The target is a cyclic nucleotide-binding domain-containing protein from Alphaproteobacteria, possibly a single domain of it. Its binding site is formed mostly by helices, with contributions from strands and loops.

Target sequence: MGGYYIVEEYISWEPNTVIYKFGDQSDYAYLLEKGAVEILSENGTKVGYVNAKEVFGEQSILLETPRTVTAVAIEKSSAVKIPKETLLKEFKESSILIRAILRSTYLRLTNLNTTITKDLKNFFDKYH

Starting design, a helical minibinder: SIPEDEEKLEEELKEFVKVAAKGDSPENKKEMVKEAKKIKRRLKKLIKKVEGKNLYQYVLLLIFLKVIEVLIKELS

Structure prediction before any mutation:
Amino acid sequence: MGGYYIVEEYISWEPNTVIYKFGDQSDYAYLLEKGAVEILSENGTKVGYVNAKEVFGEQSILLETPRTVTAVAIEKSSAVKIPKETLLKEFKESSILIRAILRSTYLRLTNLNTTITKDLKNFFDKYH
Amino acid sequence: SIPEDEEKLEEELKEFVKVAAKGDSPENKKEMVKEAKKIKRRLKKLIKKVEGKNLYQYVLLLIFLKVIEVLIKELS
Repeated sequence: MGGYYIVEEYISWEPNTVIYKFGDQSDYAYLLEKGAVEILSENGTKVGYVNAKEVFGEQSILLETPRTVTAVAIEKSSAVKIPKETLLKEFKESSILIRAILRSTYLRLTNLNTTITKDLKNFFDKYH
Repeated sequence: SIPEDEEKLEEELKEFVKVAAKGDSPENKKEMVKEAKKIKRRLKKLIKKVEGKNLYQYVLLLIFLKVIEVLIKELS
């Protein structure tokens, strides 16, 4: 099957389509292939952008929480859908150090009161 | 090869965490950035090698690259 493209699960959005909203269940992450996505806080404040070849929607999946932001396509966009279970499986099969760094960073981004060096020191002391 | 880069990534991750455990001094944060930049370079090499071969590993590596970039920015 070397030169044959295996169809991944794809989705397209027209401009101004809400992809997911703060508080929604987290069923998919997305690898953006074309277009652009804007990330909004609960109150509608712009807090980020997603460019082509970037992943979004993964944070709430990896933390196993509802969506913490709203994602809106701001151009005609297309993405590969990444099922929650598949992403969690790949995460669980990765290095324990990758898992620790990812989890510590995402918890900090949601709660903002813990330094990354303290979290990594506690991890190192526990597993060293 | 992909297995070689994965092994080297693990070694570079161990060194980063070891440095991080030393604390928050400006000197240590500078060393953490140095180690994190090694990880960033390794991730970019792996990402190029796995693109088109293992979609979900590729996705996880992209996620991790994003996180490493956040760490470098915060520690700098």

Every structure and binding effect described here is computed, and however believable, none has been measured. Each variant is made from, and compared with, the best design so far, called the incumbent. Substitutions are always in the binder.

## Positions 6 and 57

What does E6→K + Q57→K do to the starting design?

Prediction: The variant ranks higher and becomes the incumbent. In the binder's third helix, Q57 only grazes target E90, whereas K57 forms a salt bridge with it. Binder I63 also picks up target L87. Position 6, in the first helix, makes no lasting contact either way, so the new charge pair is the likelier cause, though neither substitution is tested alone.

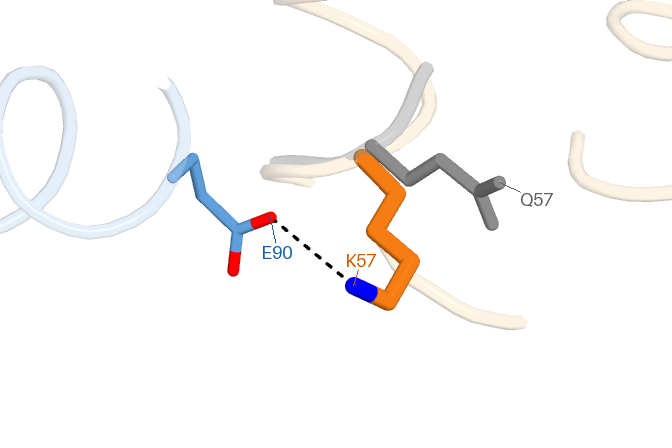
Q57→K beside target E90, with the old side chain in gray, the new one in orange and the target in blue. Dashes in these pictures mark polar contacts in a single prediction; the text counts only contacts that most of the models share.

## Position 70

How does V70→I fare in the third helix?

Prediction: It is beneficial and is carried forward. Valine brushes target T105, and isoleucine, one carbon larger, reaches L109 as well. A little more nonpolar coverage may help, although such light contacts are a thin explanation.

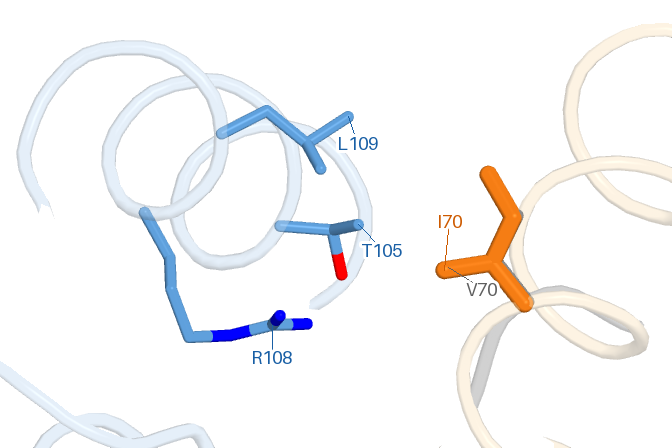
V70→I near target T105, R108 and L109.

## Positions 54 and 60

What follows from N54→D + L60→F?

Prediction: This pair ranks higher, and both substitutions are kept. L60, in the third helix, rests against target E90 and F91. The phenylalanine ring retains these and extends to S94, I98 and L102, plausibly filling a largely hydrophobic space more completely. In the binder's loop, N54 has no stable partner, while D54 brings a negative charge close to target E90. That looks unfavorable and points to the ring as the source of the gain, but the two effects are not separated.

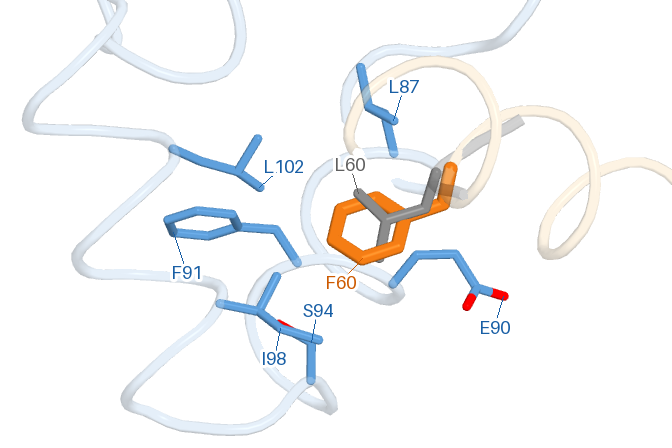
L60→F among target L87, E90, F91, S94, I98 and L102.

## Position 75

Does L75→I matter at the end of the third helix?

Prediction: The substitution is neutral, and the incumbent stays. Leucine lies against target I116, which isoleucine only skims. A snug fit at this end of the helix seems to count for little.

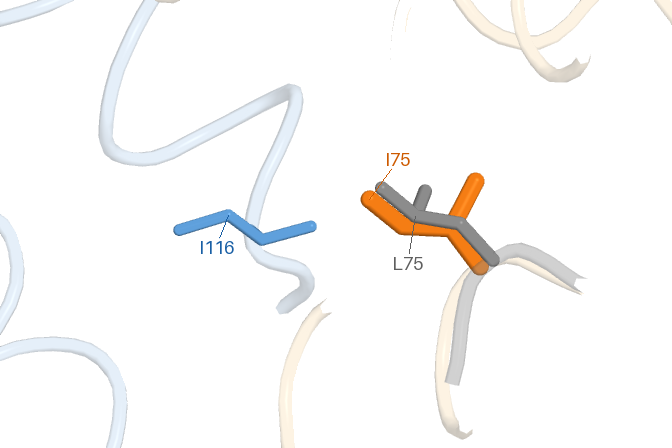
L75→I next to target I116.

## Positions 13 and 55

What is the effect of L13→S + L55→A?

Prediction: The variant ranks far lower and is dropped. L13, in the first helix, nestles against target L97 and I98, while the small, polar serine makes only glancing contact with I98 and I101. In the third helix, A55 keeps leucine's contact with target E8 and adds I6. Binder L9 and V17 gain contacts around L97, I98 and I101, but binder F64 loses I101. Poorer cover for this hydrophobic patch is the likely cost, though position 55 may share the blame.

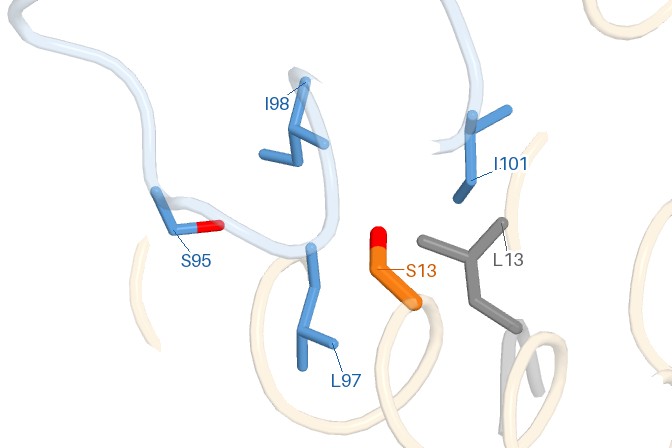
L13→S facing target S95, L97, I98 and I101.

## Positions 14 and 75

How does K14→Y + L75→N compare?

Prediction: It ranks level with the incumbent and is not adopted. In the first helix, K14 leans on target L97, whereas tyrosine meets F124 instead. N75 keeps just a trace of leucine's contact with target I116. One contact may simply replace another at position 14, and position 75 again looks undemanding.

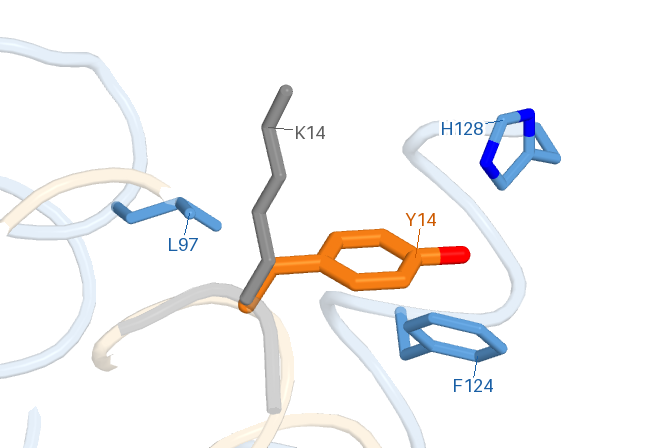
K14→Y with target L97, F124 and H128.

## Positions 14 and 64

What happens with K14→Y + F64→I?

Prediction: The combination is neutral, so neither substitution is retained. Here Y14 keeps target L97, adds F124 and hydrogen-bonds to H128. F64, in the third helix, sits against target I98, I101 and L102, and the smaller isoleucine gives up I101. Binder F16 also loses I101, while binder V17 gains it along with L120 and F123. Isoleucine may be an adequate nonpolar replacement, or the added contacts may be masking a loss.

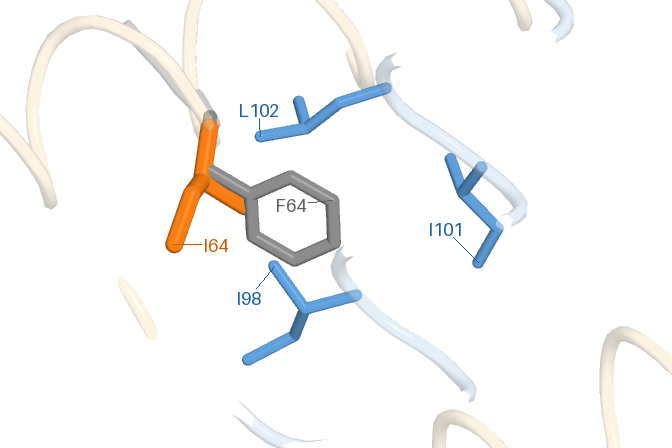
F64→I against target I98, I101 and L102.

## Position 24, glycine

What comes of D24→G, in the loop after the first helix?

Prediction: The ranking is essentially unchanged, and D24 stays. Aspartate touches and hydrogen-bonds to target T117, while glycine, with no side chain, hardly meets it. The bond appears dispensable, perhaps because water can satisfy the same polar groups.

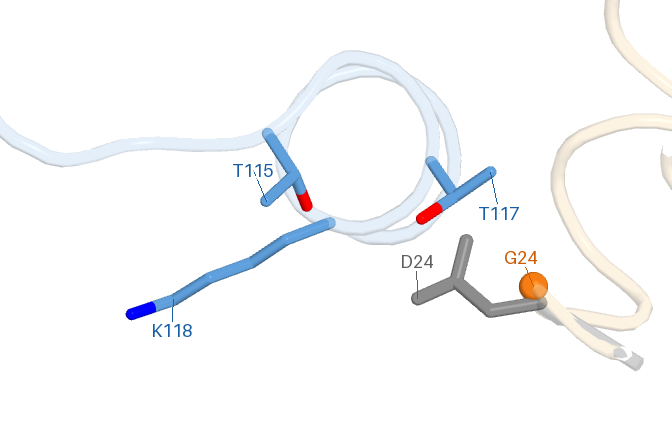
D24→G near target T115, T117 and K118.

## Position 9

How does the first helix respond to L9→A?

Prediction: The substitution is deleterious and is discarded. Leucine makes only faint contact with target I98, and alanine makes none that persists. The larger changes lie elsewhere: binder F16 and F64 both lose target I101, and F64 also loses L102, although binder L13 gains I101. This suggests that L9 helps hold its hydrophobic neighbors in place.

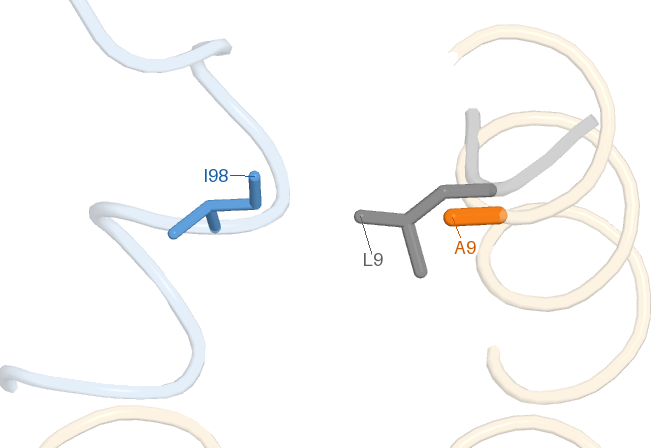
L9→A beside target I98.

## Position 24, arginine

What does reversing the loop's charge with D24→R do?

Prediction: The effect is neutral, leaving the incumbent in place. Arginine loses the hydrogen bond to target T117 and only brushes T115 and T117. The sign of the charge seems unimportant here.

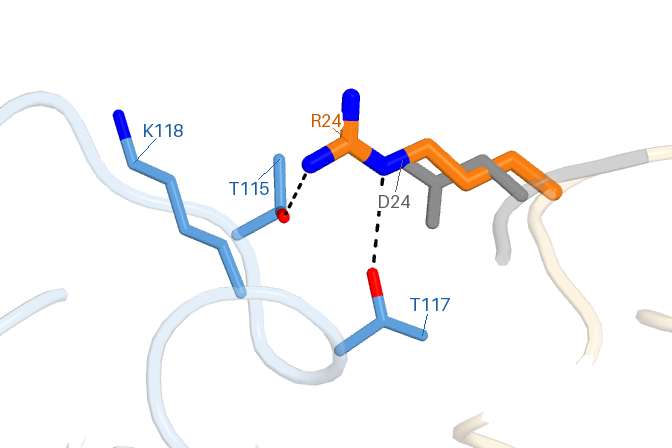
D24→R near target T115, T117 and K118.

## Position 24, asparagine

And what of D24→N?

Prediction: It ranks about the same and is not kept. Asparagine hydrogen-bonds to target T115 as well as T117. The backbone of binder A20 also bonds to T117, and binder F16 reaches target I116. The extra bonds may merely replace bonds to water, with no net gain.

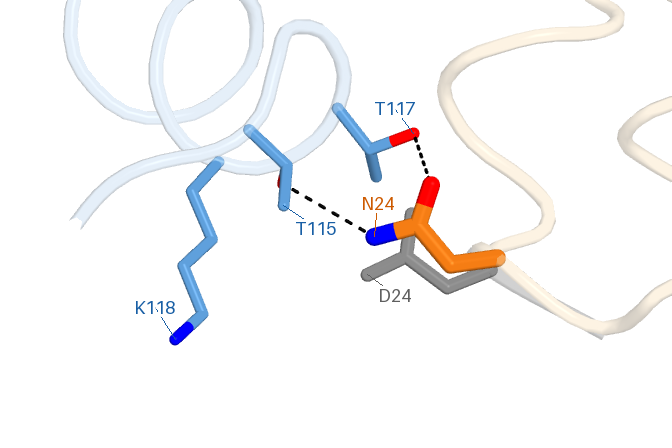
D24→N near target T115, T117 and K118.

## Position 64

What is the result of F64→Y?

Prediction: It is strongly deleterious, and F64 remains. Tyrosine keeps target I98 and L102, loses I101 and hydrogen-bonds to S94. Isoleucine also lost I101, in a variant that held its rank, so that loss alone is an unlikely explanation. More probably, the added hydroxyl is costly to bury or awkward to fit among these nonpolar side chains, even with a bonding partner.

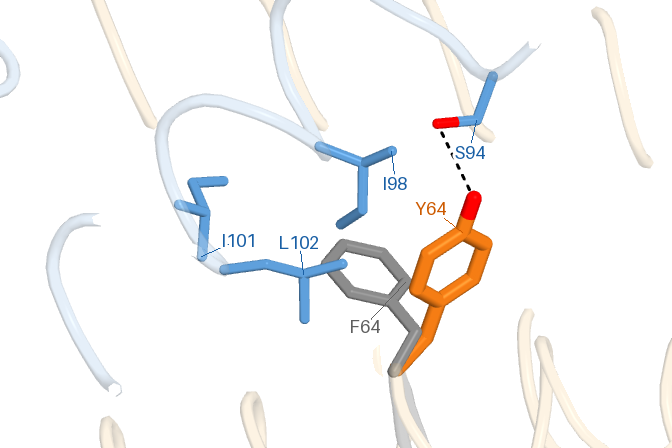
F64→Y among target S94, I98, I101 and L102.

## Position 58

How does Y58→R perform in the third helix?

Prediction: The variant ties with the incumbent and is set aside. The tyrosine ring lies on L31, in a target strand, which arginine only grazes. The ring's contact apparently contributes little.

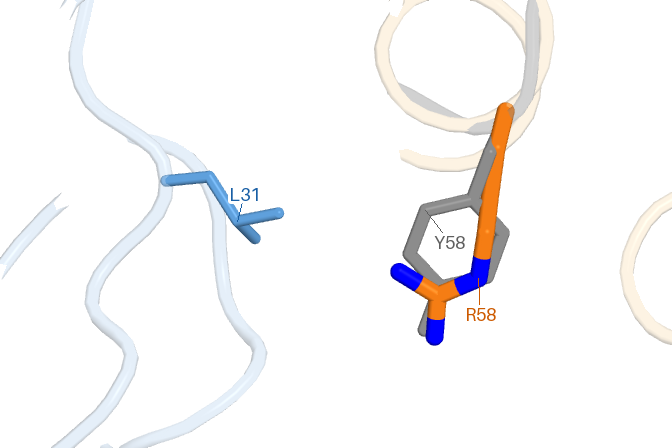
Y58→R next to target L31.

## Positions 32 and 59

What changes with M32→S + V59→I?

Prediction: The pair is neutral and is not carried forward. M32, in the second helix, contacts target T117, and serine lets go of it. In the third helix, I59 covers the same target strand residues as valine: L31, V55 and I82. Binder K18 also gains target F124. Either branched side chain seems to suit this nonpolar surface, though small opposing effects could be cancelling.

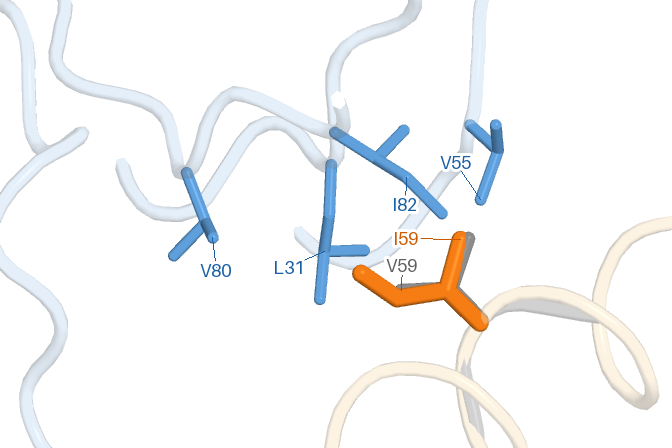
V59→I facing target L31, V55, V80 and I82.

## Positions 24 and 71

Where does D24→E + L71→I rank?

Prediction: It ranks alongside the incumbent, which is retained. The longer glutamate moves the loop's hydrogen bond from target T117 to T115 and rests against T117 and K118. In the third helix, I71 contacts target I116 just as leucine does. Both substitutions conserve the chemistry, which may be why little changes.

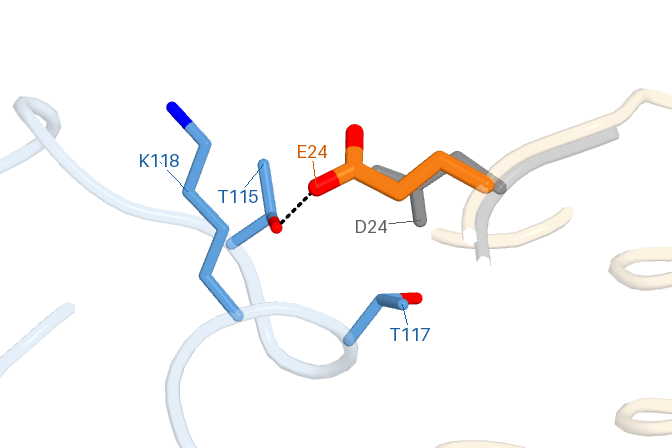
D24→E near target T115, T117 and K118.

## Position 55

What does L55→F bring to the start of the third helix?

Prediction: The substitution is neutral and is not adopted. Leucine contacts target E8, and phenylalanine adds L31, V80 and I82. Meanwhile, binder V59 loses target L31 and binder I63 loses Y106. The ring seems to redistribute the packing without improving it.

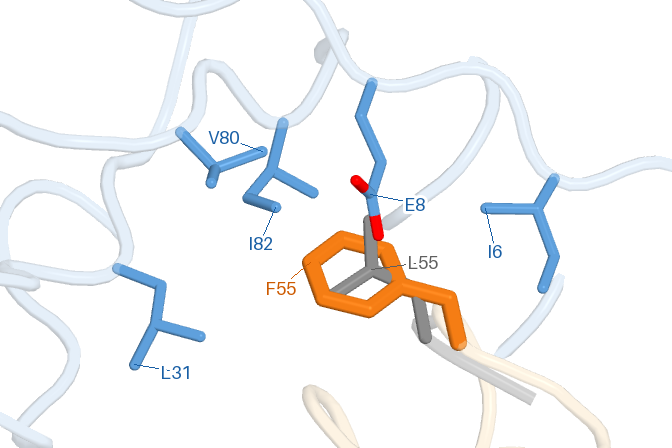
L55→F among target I6, E8, L31, V80 and I82.

## The resulting design

The best design overall carries E6→K + N54→D + Q57→K + L60→F + V70→I. It ranks far higher than the starting design, and its interface is predicted with confidence.

Final sequence: SIPEDKEKLEEELKEFVKVAAKGDSPENKKEMVKEAKKIKRRLKKLIKKVEGKDLYKYVFLLIFLKVIEILIKELS

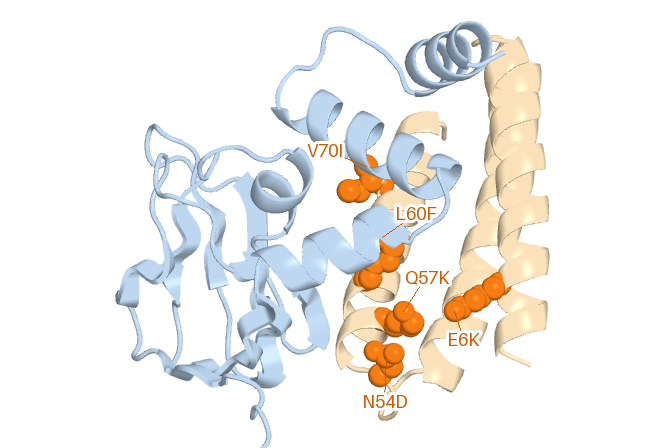
The final complex, with the target in pale blue, the binder in pale orange and side chains that differ from the start as orange spheres.

## What the target wants

The predictions favor close nonpolar coverage of target F91, L97, I98, I101 and L102. The binder supplies it with F60 and F64 from the third helix and L13 and F16 from the first, apparently supported by L9. Phenylalanine at 60 and leucine at 13 are supported by paired substitutions only, as is the tolerance for isoleucine at 64.

Along the rest of the third helix, the favored design has branched hydrophobic residues at 59, 63 and 67, facing target V55, I82, L102 and Y106, and isoleucine is preferred to valine at 70. Complementary charges flank them: binder K57 pairs with target E90, K66 with E58, and E74 with R108. The last two pairs, like positions 16, 63 and 67, are modelled but never varied.

Binder position 24 accepts varied side chains, and the substitutions tried at 14, 32, 58, 71 and 75 leave the ranking about the same, as does a ring at 55. Extra contacts or hydrogen bonds at these positions bring no predicted reward. The predictions argue against shrinking L9 to alanine, against trimming L13 and L55 together, and against adding a hydroxyl to the ring at 64.